Engineer: The target is a ferrous iron transporter FeoA-like domain-containing protein from Burkholderiales: MLLNDLPDGAHATVTRVVSSSKEVDAVSLRRLAELGFIPGEPVQLLRRGPGGREPLAVLIGDTMFGLRLLEAQCVEVSVEARAA

The starting binder is an antibody Fv: VH: QVQLVQSGAEVKKPGASVKVSCKASGYGALTDAIHWVRQAPGQGLEWMGWIDILHGTKNYAQKVQGRVTMTADTSTSTAYMDLRSLRSDDTAVYYCARPDDEEGLPVWGQGTTVTVSS VL: DIVMTQTPLSLSVTPGQPASISCKSSQSLVDEFGNNVLYWYLQKPGQPPQLLIYEASNRFSGVPDRFSGSGSGTDFTLKISRVEAEDVGIYYCMQLAQDPSTFGQGTKVEIK

Folding the sequences together gives this model.
């Protein structure tokens, strides 16, 4: 499932980061990894922005980020499983 | 490609409740959110709130806070708006709309006329 | 709450002439990504609102190029370069920068 598929407040584990759109280039994908979106990292979707839209407030490690929907769609996650 | 199909017109007396449905087609079990907007006869558009159809997270306009409940059934991709303690000034066409992060509210239902009269 | 103020509230336009509608917000509509979270809608009689312009200046799919949006921050304008009979209705600006979402009062456009 994708990060943007999580309910508000849900915890998950990043499984991989992949391009989901032509609008998200290789530099942007590398930046997601540098921010901590890497396989095995715990992640929490805290909330959606106004109107139920972007930005998505996401906690990775101890740091909160506001993601665009296109960015969140590049982050694959698993629920109730932790990568070893 | 999304269509929103709303339930039919309702006539109610003051003090009653109404429940309007909004079914999303063209999607599987998931959608982002559904907004509800109403329009009294001859008046402008009034936002009522939104619900995340997948998770049930919601936010209501202050004017209807306490009288409205928005719910969703993900298995049928259907959102509901329940308005209680109806008054004559609740007479309006009620629209559901689906948000998009760039396009705002690009998709609207056909509208449901609710008439509140004694 | 962000107050959206449209001017004028009514226009009577000779066919083929331009029209211009102003929308002013009580607060900036620029989000953290630099986008103006401002939208223009046309509501024809008996129909739901239909999207014309998203994020202040982008034309929605299928909308004729005689419609254009401009502005930033708190001041926005919708222009119709040549008004046609099918353009009759009520035009609304709307913001999604902050809950509650709010609309302008509407601008009724008529052909004379």

Where is the site?

Analyst: It centres on the target loop from Gly49 to Pro55, with Arg48, Asp5 to Asp8 and Gly66 to Leu69 alongside. Every structure here is a prediction, and every binding outcome is inferred from those structures, not measured. HC and LC mark the binder's heavy and light chains, each numbered sequentially; unmarked residues are the target's. Each mutant is compared with the template, the best design so far.

Engineer: What does LC Asp99→Asn do?

Analyst: It is predicted to impair binding. The mutation removes a negative charge from CDR-L3, but neither design has a reliable placement on the target, so contacts cannot explain the result.

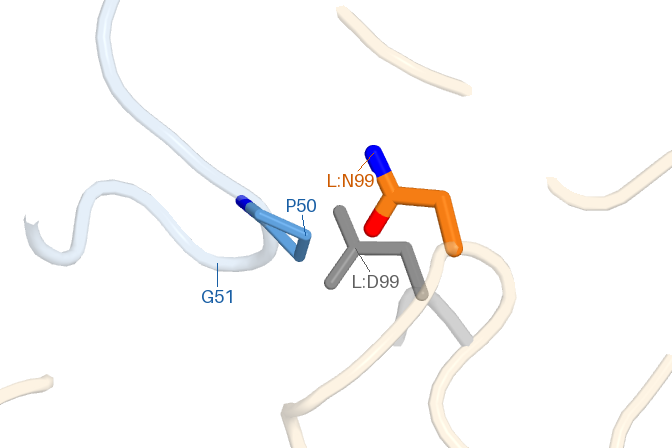
LC Asp99→Asn is shown with the old side chain gray, the new one orange, and target Pro50 and Gly51 blue. Dashes in these pictures mark polar contacts in a single prediction; the discussion ignores those that don't recur across predictions.

Engineer: And the same swap in CDR-H3, HC Asp101→Asn?

Analyst: Predicted affinity increases, and this becomes the template. Where the start had no dependable pose, HC Asn101 now hydrogen-bonds through its backbone to Arg53, and both rests against Glu54 and bonds to its backbone. A neutral amide probably suits that acidic neighbour better than a carboxylate does.

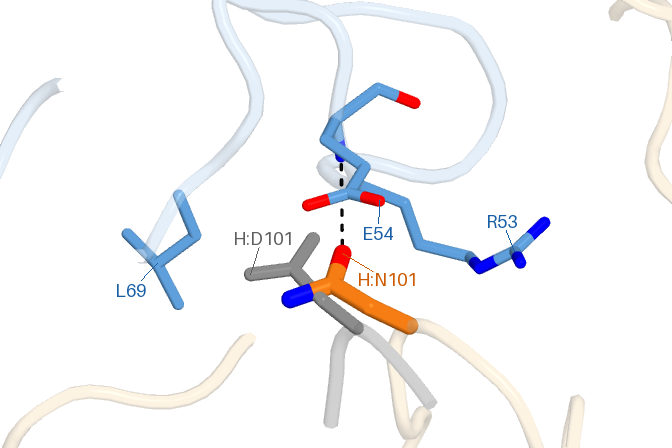
HC Asp101→Asn is shown with target Arg53, Glu54 and Leu69.

Engineer: How does LC Leu96→Tyr fare?

Analyst: The modelled interface deteriorates. LC Leu96 in CDR-L3 lies against Arg53, whereas the mutant cannot be placed with confidence. The larger ring may crowd the arginine.

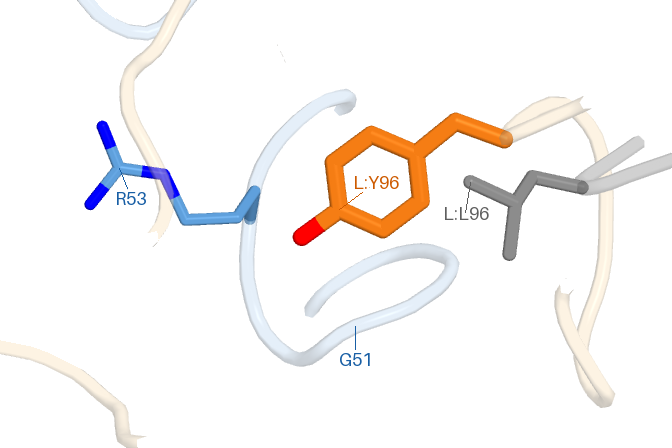
LC Leu96→Tyr appears with target Gly51 and Arg53.

Engineer: What about HC Pro99→Leu?

Analyst: Predicted affinity is far higher, and the mutation is carried forward. Proline at this CDR-H3 position touches Arg53; leucine reaches Gly52 too. It may fit the target loop better, or free a backbone that proline constrains. CDR-H2 also shifts. HC His55 trades its Asp5 hydrogen bond and Pro7 contact for bonds to the backbones of Asn4 and Asp8, HC Thr57 meets Asp8, and HC Asp52 loses its salt bridge with Arg48.

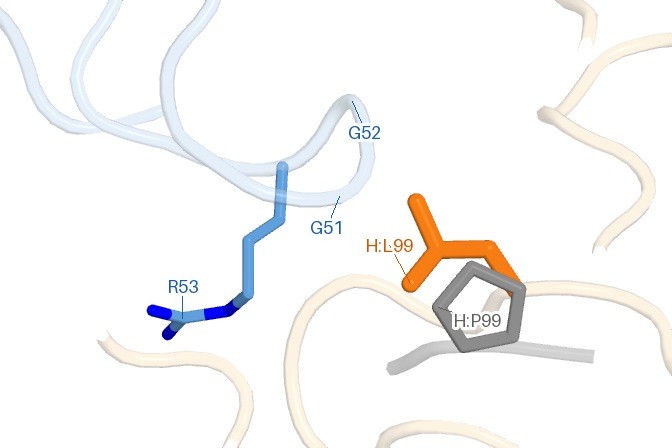
HC Pro99→Leu is drawn with target Gly51, Gly52 and Arg53.

Engineer: Does LC Asp99→Glu change anything?

Analyst: Predicted affinity is about the same, so the template stays. Both acids sit against Pro50 and hydrogen-bond to the Gly51 backbone, suggesting that the extra length is tolerated but adds nothing.

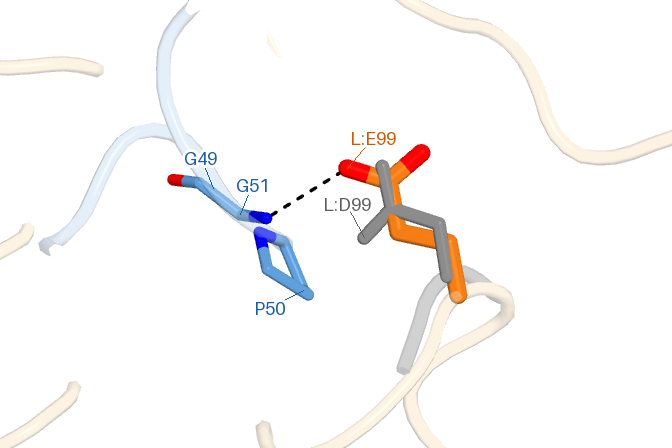
LC Asp99→Glu appears with target Gly49, Pro50 and Gly51.

Engineer: What happens with HC Asn101→Asp on this template?

Analyst: The mutant is less likely to bind, by the model. Aspartate keeps the hydrogen bonds involving backbone and the contacts with Glu54 and Leu69. However, asparagine's further hydrogen bond to Glu54 gives way to two negative charges close together, which likely repel.

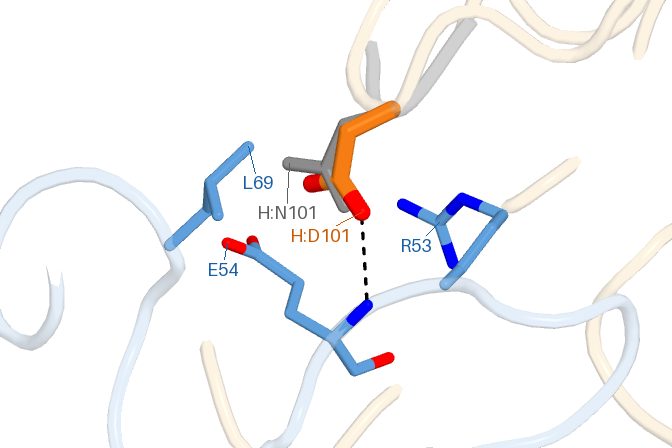
HC Asn101→Asp is shown with target Arg53, Glu54 and Leu69.

Engineer: And HC Asn101→Arg together with LC Phe33→His?

Analyst: Predicted affinity decreases sharply. In the template, HC Asn101 bonds to Arg53 and Glu54, while LC Phe33 in CDR-L1 covers Glu54, Pro55 and Gly66 to Arg68. The mutant has no trustworthy pose. Disturbing both patches may be too much, but the blame cannot be divided.

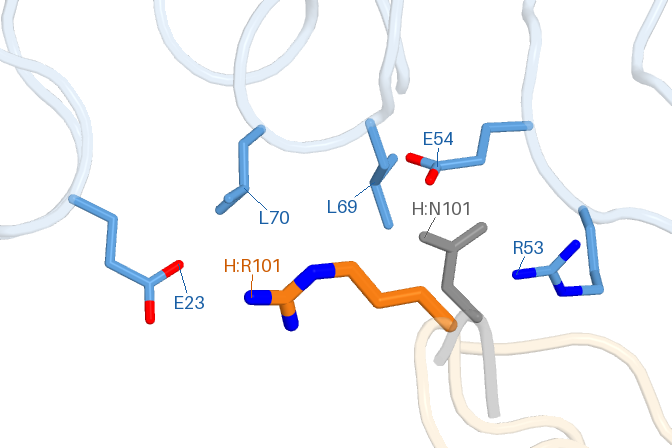
HC Asn101→Arg is drawn with target Glu23, Arg53, Glu54, Leu69 and Leu70.

Engineer: How about HC His55→Val with HC Leu99→Thr?

Analyst: The pair is predicted to impair binding. HC His55 bonds to the Asn4 and Asp8 backbones and touches Asp5 and Arg48; valine only meets Pro7. Threonine keeps leucine's Arg53 contact but loses Gly52. Although HC Asp52 regains its Arg48 salt bridge, LC Asp31 loses one with Arg53, and LC Phe33 leaves Gly66 and Leu67. Either mutation could be responsible.

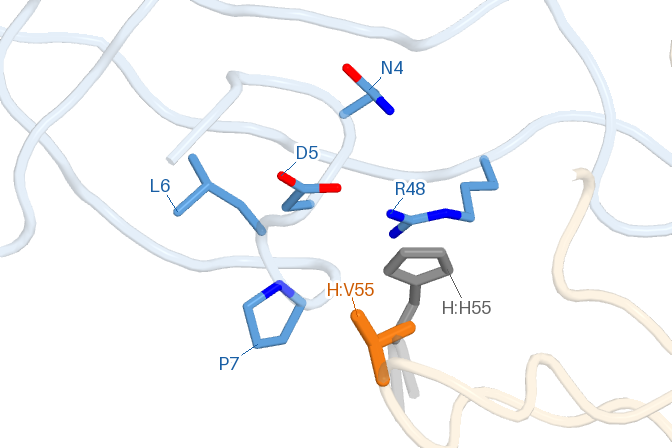
HC His55→Val appears with target Asn4 to Pro7 and Arg48.

Engineer: What comes of LC Glu32→Asp?

Analyst: The modelled interface is about as good as before, and the mutation is not kept. The shorter CDR-L1 side chain only grazes Pro55, where glutamate rests against it, and HC Thr57 gains a hydrogen bond to Asp8. These changes may be minor or may cancel.

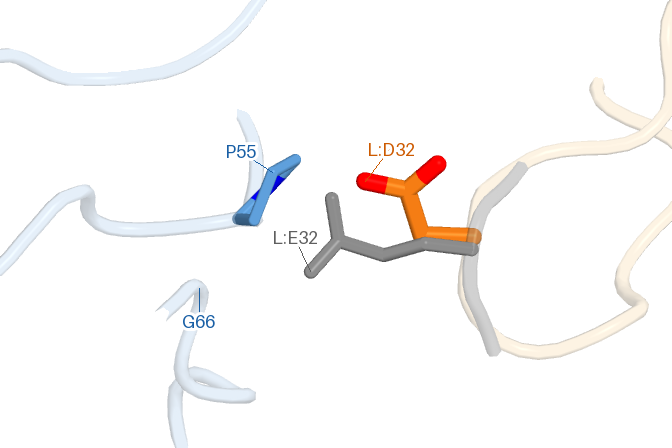
LC Glu32→Asp is shown with target Pro55 and Gly66.

Engineer: And HC Thr57→Asn plus HC Asn101→Gly?

Analyst: Predicted affinity is much lower. HC Asn57 hydrogen-bonds to Asp8, which threonine leans on. HC Gly101, though, merely brushes Arg53, giving up asparagine's hydrogen bonds and packing, and the salt bridge from LC Asp31 to Arg53 disappears. Glycine looks the likelier cause, but neither mutation is tested alone.

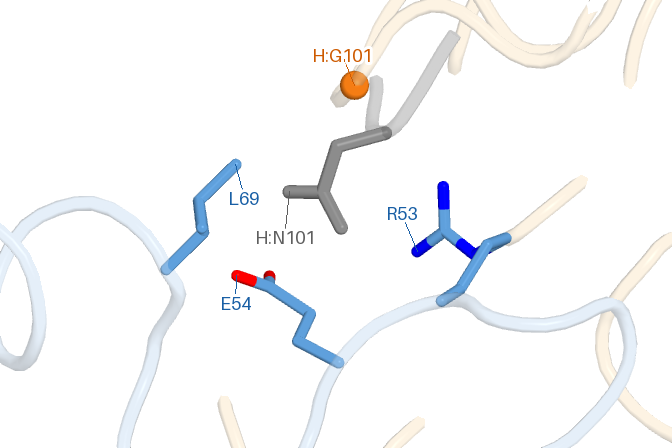
HC Asn101→Gly is drawn with target Arg53, Glu54 and Leu69.

Engineer: What if HC Asn101→Asp comes with HC Glu102→Lys?

Analyst: Predicted affinity decreases. Aspartate again puts its charge beside Glu54, and neither residue at HC position 102 makes a lasting target contact. Aspartate alone is already unfavorable, and a neighbouring positive charge does not appear to rescue it.

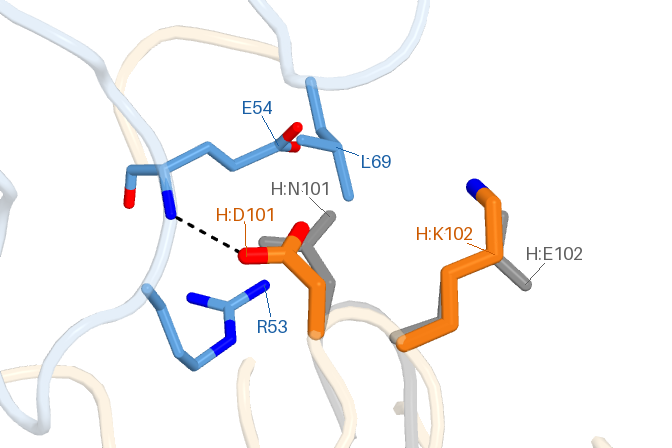
HC Asn101→Asp and HC Glu102→Lys appear with target Arg53, Glu54 and Leu69.

Engineer: What is the effect of HC Trp50→Asn?

Analyst: Predicted binding is essentially unchanged, and the template stands. The CDR-H2 tryptophan lies over Gly51 and Gly52, while asparagine hardly reaches Gly51. That packing seems to contribute little.

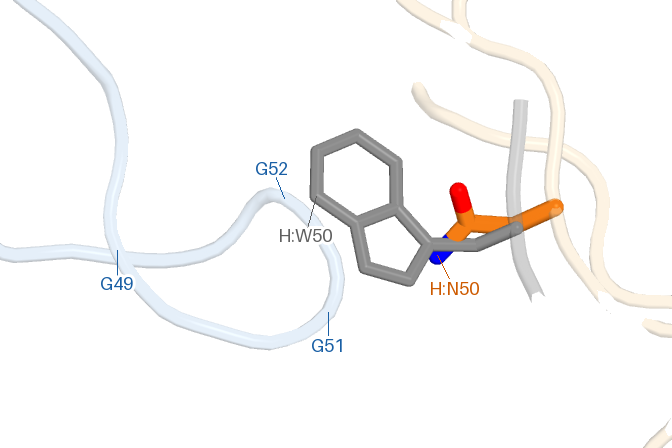
HC Trp50→Asn is shown with target Gly49, Gly51 and Gly52.

Engineer: How does HC Asn101→Tyr compare?

Analyst: The modelled interface deteriorates. Tyrosine contacts Arg53, Glu54 and Leu69 and adds a hydrogen bond to the Gly52 backbone, but loses asparagine's bonds to Glu54. Arg53 also loses its salt bridge with LC Asp31 and its contact with LC Val37. The ring's bulk may disturb how the light chain holds the arginine.

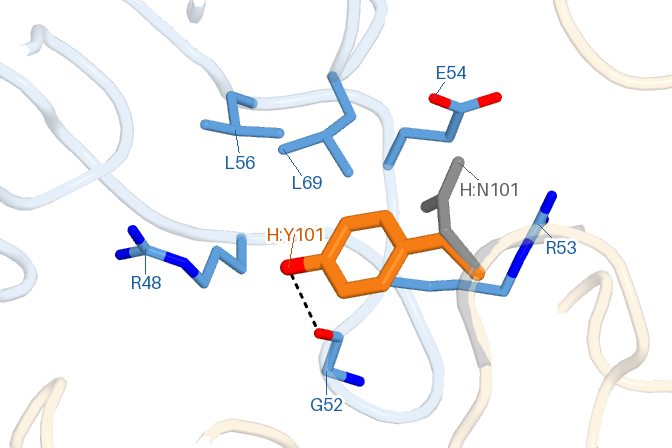
HC Asn101→Tyr is drawn with target residues including Gly52, Arg53, Glu54 and Leu69.

Engineer: And HC Trp50→Ala?

Analyst: Predicted affinity holds roughly level, so tryptophan stays. Alanine gives up the Gly51 and Gly52 contacts and makes no stable replacement. Together with the asparagine mutant, this suggests that even a large interface residue can be dispensable.

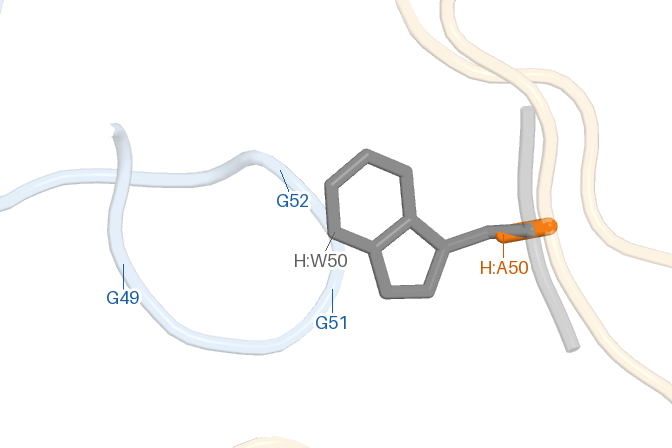
HC Trp50→Ala appears with target Gly49, Gly51 and Gly52.

Engineer: What does LC Phe33→Ile do?

Analyst: By the model, this mutant is less likely to bind. Isoleucine retains Glu54 and Arg68 but loses Pro55, Gly66 and Leu67. Both side chains are hydrophobic, so the flat ring's reach is probably what matters.

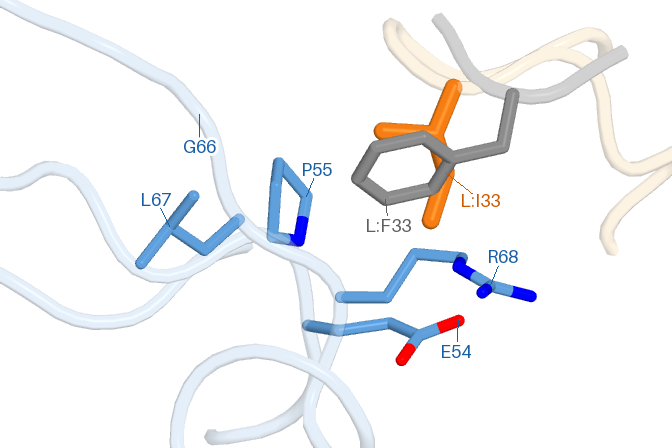
LC Phe33→Ile is shown with target Glu54, Pro55 and Gly66 to Arg68.

Engineer: What about HC Ala33→Pro with HC Asp52→Ile?

Analyst: The pair is predicted to improve binding and joins the template. In CDR-H1, alanine only skims Gly51, whereas proline sits against Gly52. In CDR-H2, aspartate scarcely reaches Arg48, whereas isoleucine packs against it. HC His55 lets go of Asn4, Asp8 and Arg48, bonding instead to the Asp5 and Leu6 backbones and touching Leu6. Closer nonpolar packing is a plausible reason, though neither mutation can be credited alone.

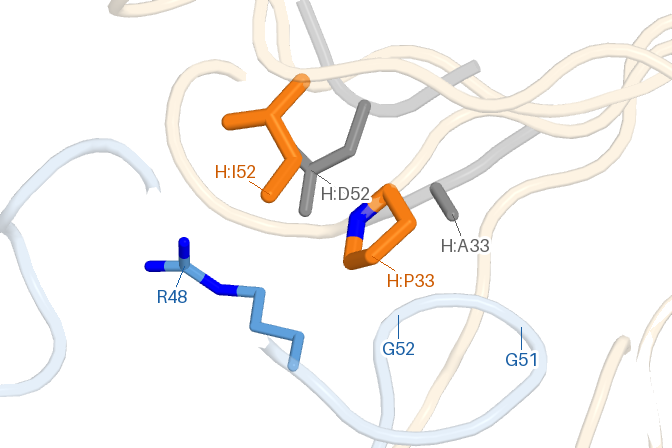
HC Ala33→Pro and HC Asp52→Ile are drawn with target Arg48, Gly51 and Gly52.

Engineer: Which design is best overall?

Analyst: That latest template: VH: QVQLVQSGAEVKKPGASVKVSCKASGYGALTDPIHWVRQAPGQGLEWMGWIIILHGTKNYAQKVQGRVTMTADTSTSTAYMDLRSLRSDDTAVYYCARLDNEEGLPVWGQGTTVTVSS VL: DIVMTQTPLSLSVTPGQPASISCKSSQSLVDEFGNNVLYWYLQKPGQPPQLLIYEASNRFSGVPDRFSGSGSGTDFTLKISRVEAEDVGIYYCMQLAQDPSTFGQGTKVEIK

It carries HC Ala33→Pro, HC Asp52→Ile, HC Pro99→Leu and HC Asp101→Asn, with the light chain unchanged. Its predicted affinity is far higher than the start's, and its interface is modelled with confidence.

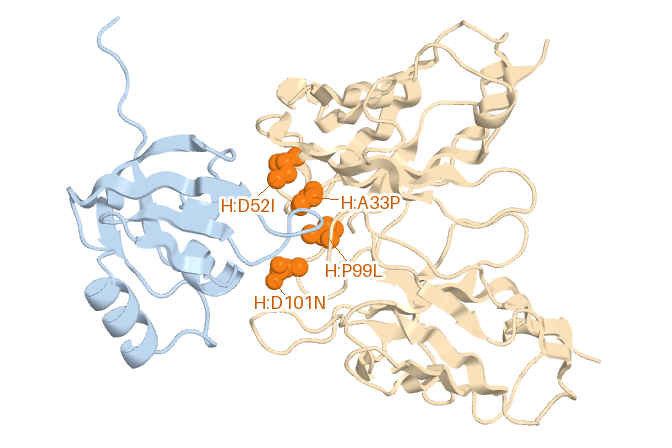
The whole final complex shows the target pale blue, the binder pale orange, and side chains that differ from the start as orange spheres.

Engineer: So what does this target want from a binder?

Analyst: The predictions favor surrounding Arg53 with aliphatic side chains at HC Leu99, LC Leu96 and LC Val37, plus salt bridges from LC Asp31 and LC Glu55, though only the leucine positions are varied. Beside Glu54 they favor a compact, neutral hydrogen-bond donor, HC Asn101, and over Pro55 and Arg68 a broad ring, LC Phe33. Either acid serves at LC position 99. HC Pro33 and HC Ile52 are favored as a pair against Gly52 and Arg48, while HC His55 bonds to the backbone around Leu6. HC position 50 tolerates much smaller residues, and LC position 32 a shorter acid.

The predictions disfavor aspartate or tyrosine at HC position 101, proline at HC position 99, tyrosine at LC position 96, isoleucine at LC position 33 and, on the uncertain starting design, asparagine at LC position 99. Arginine and glycine at HC position 101 also look risky, although each appears only alongside another mutation.